Designing a nanobody against a Longimicrobium DUF4160 protein

The target is a DUF4160 domain-containing protein from Longimicrobium, possibly a single domain of it: MPVVLREDGWKFVIYPNDHPPPHVHVRRAGGIRVKVLLPHSGESVRIVWFRDGPPLEAARAGLLVEKHADVLLAAWERIHGLP

The starting binder is this nanobody: QVQLVESGGGPVEAGGSLRLSCAASGRNISTYAMAWFRQAPGKEREFLSVLFPGRDSASIADSVKGRFTMSRDPAKITVYLQMNGLKPEDTAVYYCAAIGPSYSSSSGNPDAGVDWGQGTQVTVSS

The site combines a largely hydrophobic helix, including the target's Leu56, Arg60 and Leu63, with a neighboring loop and strand around Ser44 to Ile47. Numbering is sequential along each chain, with no antibody scheme. All structures and outcomes here are computed predictions, untested in any assay. Every mutation is made in the nanobody, on the current lead, meaning the best design so far.

Arg55, in the CDR2 loop, touches the target's Gly42 and Ser44 and hydrogen-bonds to the Gly42 backbone. With lysine in place of Arg55, does binding drop? Yes, it is predicted to drop. The mutant has no dependable pose, and since lysine keeps the charge, arginine's broader hydrogen-bonding tip may be what matters.

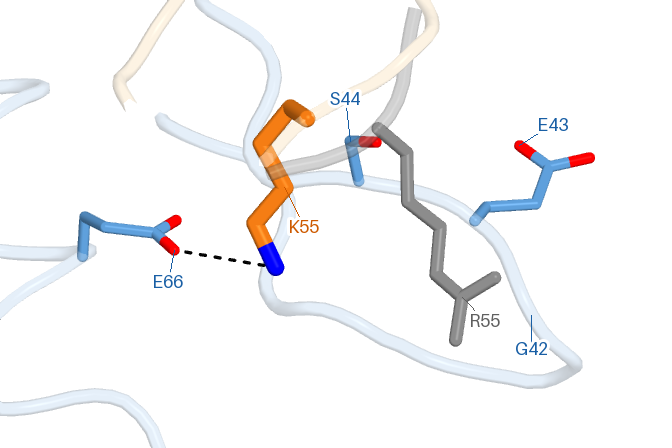
Lysine in place of Arg55 near target Gly42, Ser44 and Glu66, with the old side chain gray, the new one orange and the target blue. Here and below, any dashes link polar atoms that lie close in one sampled model; some don't hold up in repeat predictions, and the text doesn't count them.

Ala33 in CDR1 touches target Leu63, while Phe52 in CDR2 covers target Val45, Ile47, Ala59, Gly62 and Leu63. Would serine in place of Ala33 plus tryptophan in place of Phe52 make a better binder? Probably not; it looks far worse, with no reliable pose. Added polarity or added bulk could be responsible.

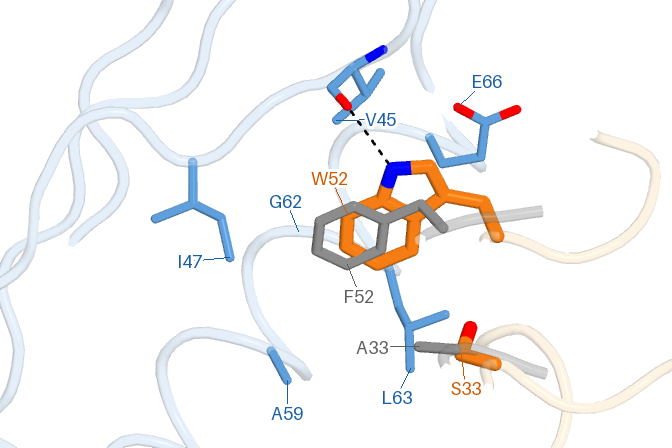
Serine in place of Ala33 and tryptophan in place of Phe52, near target Val45, Ile47 and Leu63.

Ser106 in CDR3 has no stable target contact. Would aspartate in place of Ser106 change binding? Essentially no, by prediction. The aspartate finds no lasting partner either, and the mutation is set aside.

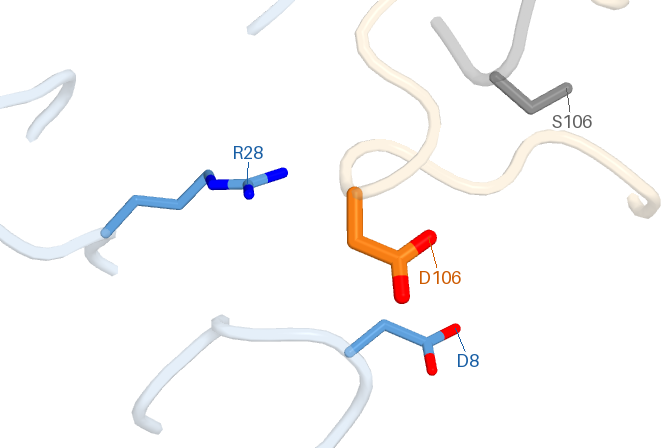
Aspartate in place of Ser106 near target Asp8 and Arg28, with the old binder overlaid on the new pose.

Val114 in CDR3 rests against target Leu56. Can we put tryptophan in place of Val114 without losing binding? No, predicted binding falls sharply and the pose becomes uncertain. The large ring probably cannot fit where valine does.

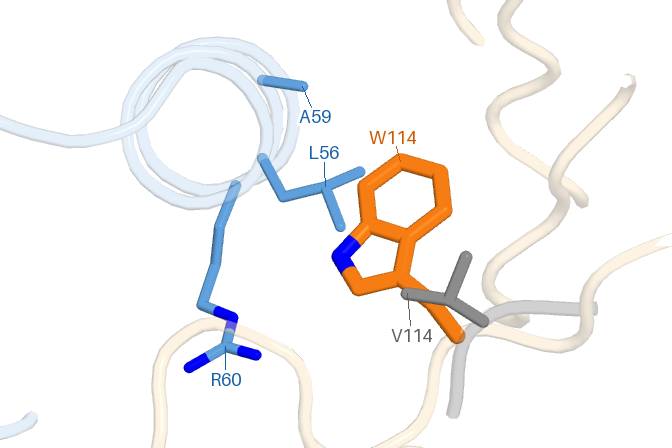
Tryptophan in place of Val114, near target Leu56, Ala59 and Arg60.

The nanobody's Asp111 grazes that same leucine. How would isoleucine in place of Asp111 plus tyrosine in place of Val114 affect engagement? It is predicted to weaken greatly, again without a trustworthy pose. This fits crowding at 114, though the isoleucine may contribute.

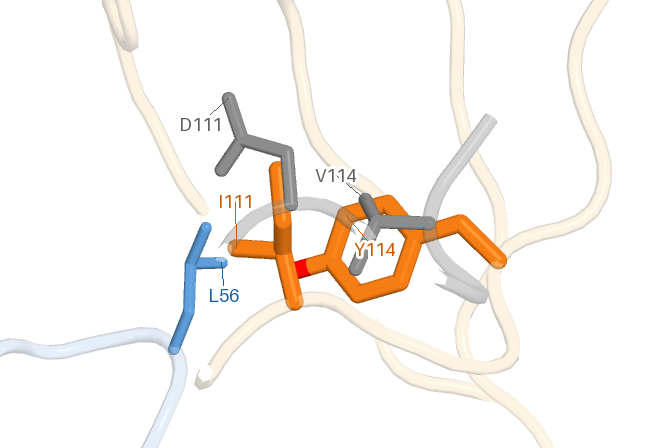
Isoleucine in place of Asp111 and tyrosine in place of Val114, near target Leu56.

Does binding drop with methionine in place of Ala33, the small residue against target Leu63? Yes, steeply in the prediction, and no clear pose emerges. Methionine is hydrophobic too, so its length is the likely problem.

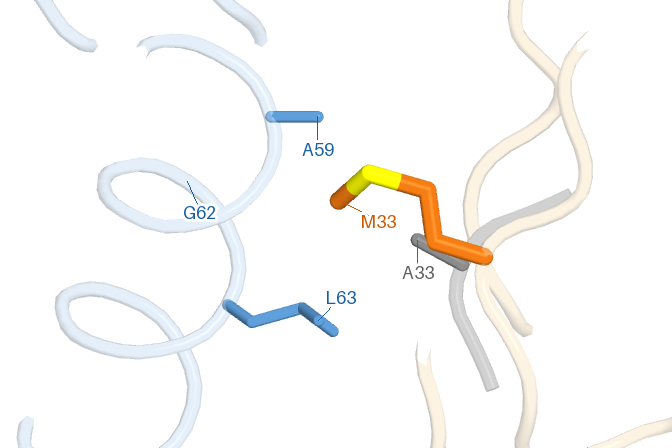
Methionine in place of Ala33, near target Ala59, Gly62 and Leu63.

Ala58 in CDR2 only brushes target Arg46. Would glutamine in place of Ala58 improve the binder? Probably not; it looks unchanged. The glutamine makes no steady contact, and although the nanobody's Ser57 gains contacts with target Ser44 and the Val45 backbone, the lead stays as it is.

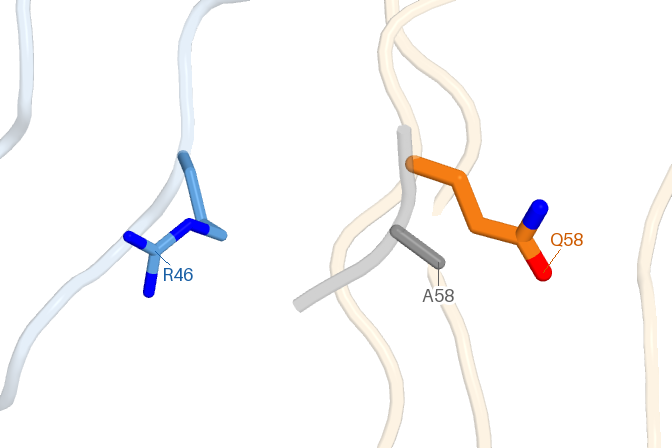
Glutamine in place of Ala58, near target Arg46.

Pro53 in CDR2 leans on target Leu63, which Pro101 in CDR3 just reaches. Would glutamine in place of Pro53 plus serine in place of Pro101 bind any differently? Yes, more weakly by prediction, with an unresolved pose. Prolines stiffen loops, so either mutation might loosen the binding surface.

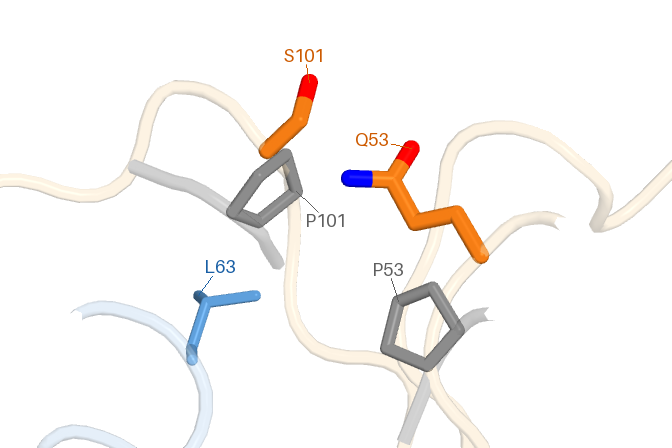
Glutamine in place of Pro53 and serine in place of Pro101, near target Leu63.

Ser59 in CDR2 touches target Ile47 and hydrogen-bonds to its backbone. Can we put glutamine in place of Ser59 without losing binding? Yes, predicted binding improves, and this mutant becomes the current lead. Glutamine keeps both interactions and also reaches target Arg46, which may outweigh the lost contact between the nanobody's Phe37 and target Pro55.

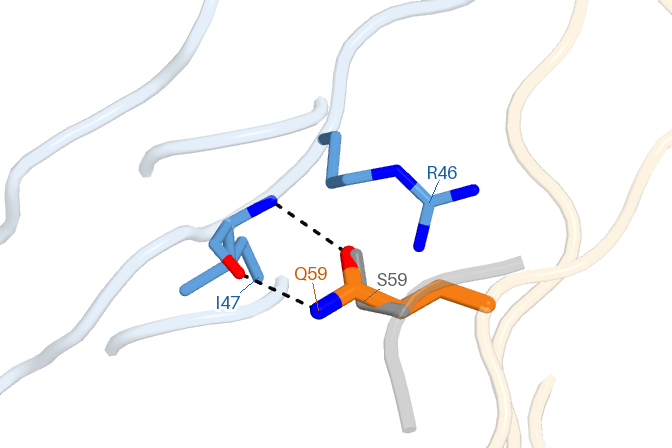
Glutamine in place of Ser59, near target Arg46 and Ile47.

Phe52 now lies against target Val45, Ile47, Gly62 and Leu63. How would asparagine in place of Phe52 affect engagement? It is predicted to strengthen, giving a new lead. Asparagine touches target Leu63 and hydrogen-bonds to Glu66, and the pose shifts. The nanobody's Pro53, Arg55 and Gln59 each lose an interaction, but its framework residue Phe37 regains target Pro55, and Phe47 gains target Ile47 and Ala59. The smaller side chain may let the framework settle closer.

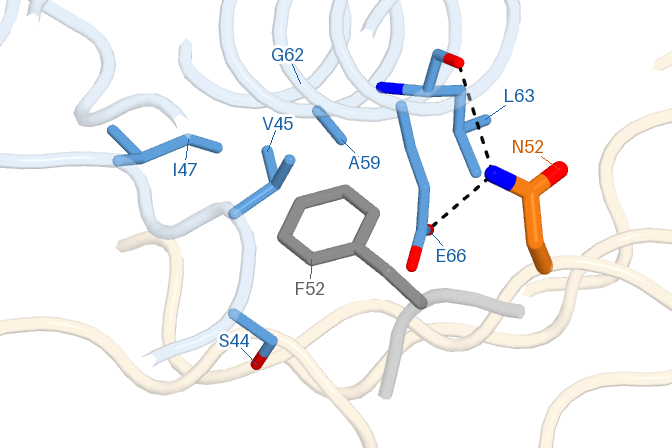
Asparagine in place of Phe52, near target Val45, Ile47, Leu63 and Glu66.

In this pose, Ser104 in CDR3 touches target Glu7 and Leu64 and hydrogen-bonds to Asp8 and, through its own backbone, Trp10. Asp111 skims target Leu56 and Arg60. Does binding drop with tyrosine in place of Ser104 plus phenylalanine in place of Asp111? Yes, the predicted drop is large. Tyrosine moves to target Arg60 and Leu63, and phenylalanine finds no steady partner. Losing serine's hydrogen bonds is a plausible cause, but neither mutation is tried alone.

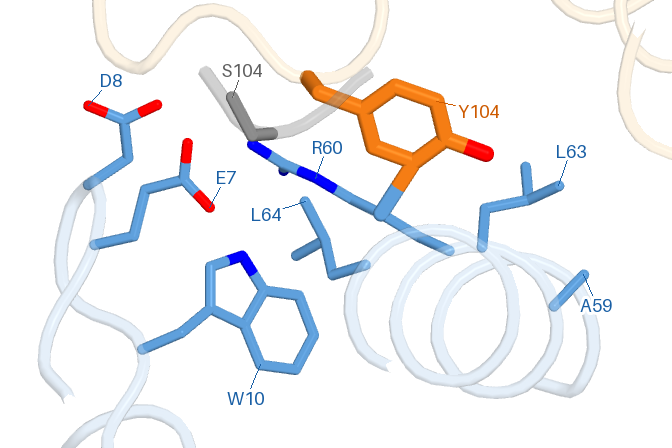
Tyrosine in place of Ser104, near target Asp8, Trp10, Arg60 and Leu63.

The backbone of Pro110 in CDR3 hydrogen-bonds to target Arg60. Would threonine in place of Pro110 make a better binder? Probably not; it looks far worse. The bond survives and threonine adds a contact with target Glu57, so the contacts don't explain the loss. Perhaps proline holds the loop in shape.

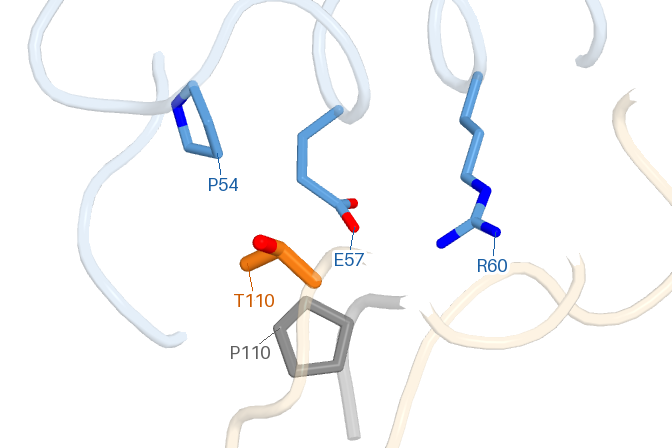
Threonine in place of Pro110, near target Pro54, Glu57 and Arg60.

Asn52 touches target Leu63 and hydrogen-bonds to Glu66. Would lysine in place of Asn52 bind any differently? Yes, far more weakly by prediction. Despite its complementary charge, lysine makes no steady contact. The pose shifts and the nanobody's Val50, Arg55 and Gln59 lose contacts, suggesting that the long side chain fits poorly.

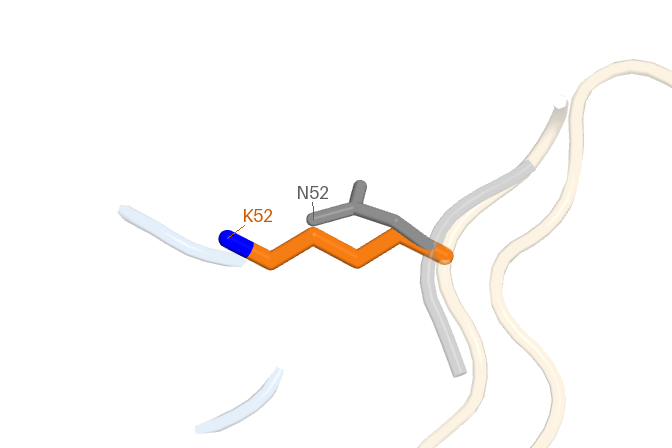
Lysine in place of Asn52, with the old binder overlaid on the new pose and no target residues drawn.

Gln59 now touches target Val45, Arg46 and Gly62, hydrogen-bonding to the Gly62 backbone and to Glu66, while Ser106 grazes target Arg28. Can we put serine in place of Gln59 and aspartate in place of Ser106 without losing binding? Yes, predicted binding improves, and both mutations enter the lead. Serine keeps target Val45 and Gly62, and aspartate forms a salt bridge with Arg28. The nanobody's backbone also gains hydrogen bonds, from Ala58 to target Ser44 and from Ile60 to the backbones of target Val45 and Ile47. A shorter residue at 59 may let the strands pair in the shifted pose, though the two mutations' shares can't be separated.

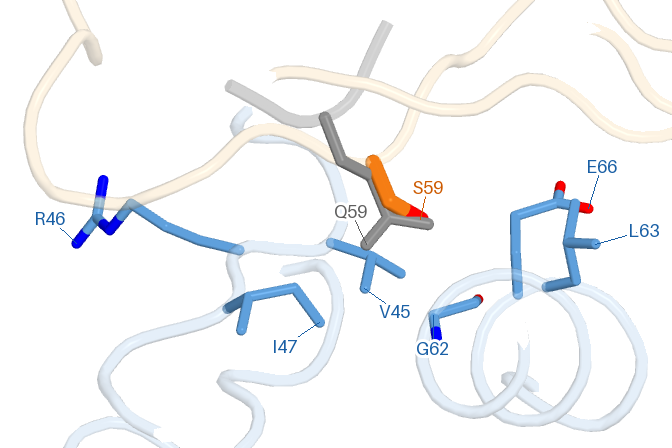
Serine in place of Gln59, near target Val45, Arg46, Gly62 and Glu66.

Ser59 sits against target Val45 and Gly62, bonded to the Gly62 backbone. How would threonine in place of Ser59 affect engagement? It is predicted to strengthen, and this mutant takes the lead. Threonine keeps those interactions and adds target Ile47, probably through its extra methyl group. The nanobody's Asp106 loses its salt bridge, so that bridge seems dispensable.

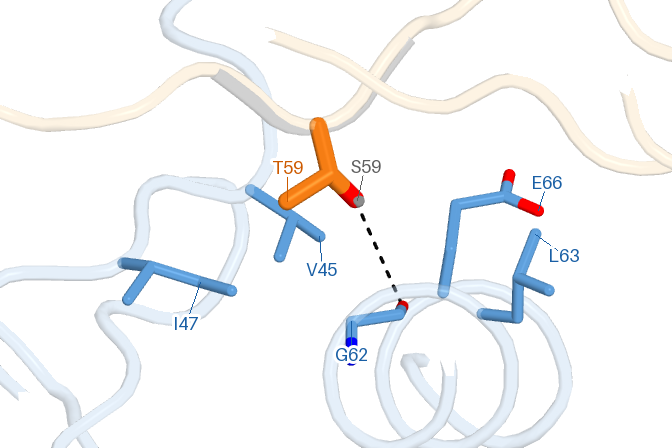
Threonine in place of Ser59, near target Val45, Ile47 and Gly62.

Does binding drop with phenylalanine in place of Thr59, which nestles among target Val45, Ile47 and Gly62? Yes, heavily in the prediction. The ring reaches target Leu63 and Glu66 but gives up Ile47 and the hydrogen bond to Gly62. The nanobody's Asn52 and Ile60 each lose a hydrogen bond too, as if the ring wedges the surfaces apart.

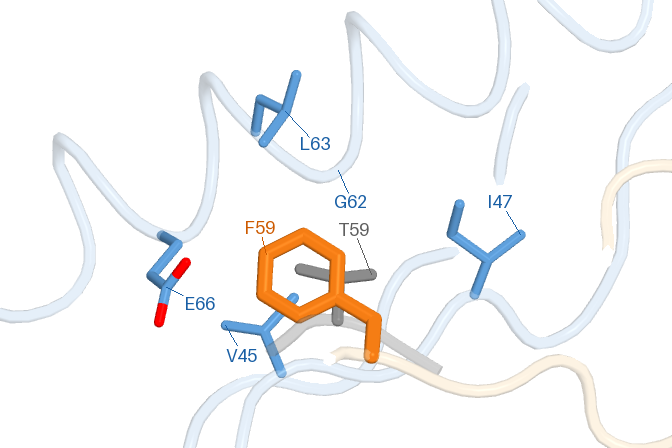
Phenylalanine in place of Thr59, near target Val45, Gly62, Leu63 and Glu66.

The best design overall carries Asn52, Thr59 and Asp106. It is predicted to bind far better than the starting nanobody, and its interface is modelled with confidence: QVQLVESGGGPVEAGGSLRLSCAASGRNISTYAMAWFRQAPGKEREFLSVLNPGRDSATIADSVKGRFTMSRDPAKITVYLQMNGLKPEDTAVYYCAAIGPSYSSDSGNPDAGVDWGQGTQVTVSS

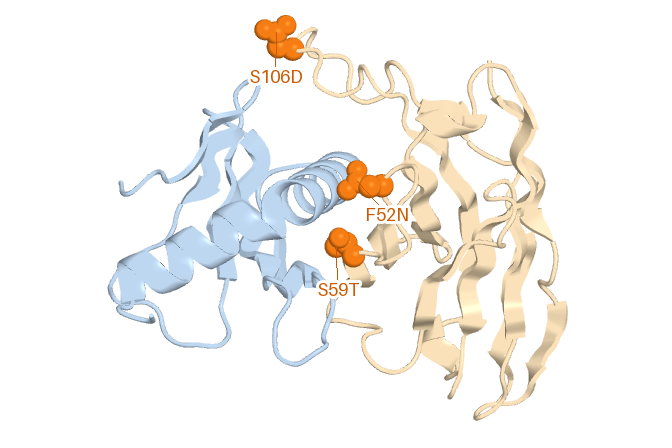
The final complex, with the target pale blue, the binder pale orange and the side chains changed from the start as orange spheres.

For this target, the predictions favor a close fit over added bulk. At binder position 52 they favor a compact polar residue, asparagine, which hydrogen-bonds to target Glu66 and the Leu63 backbone, with Arg55 beside it forming a salt bridge to Glu66. At 59 they favor threonine, which bonds to target Gly62, touches Val45 and Ile47, and leaves room for the binder's Ile60 to pair with the target backbone. The framework's Asp62 and Lys65 add salt bridges to target Arg46 and Glu43.

Along the target helix, the predictions favor keeping the hydrophobic cover supplied by the binder's Ala33, Phe37, Phe47, Val50, Ile99, Tyr103 and Val114, along with Pro110, whose backbone bonds to target Arg60. They argue against large side chains at binder positions 33 and 114, an aromatic ring at 59, and lysine at 52 or 55.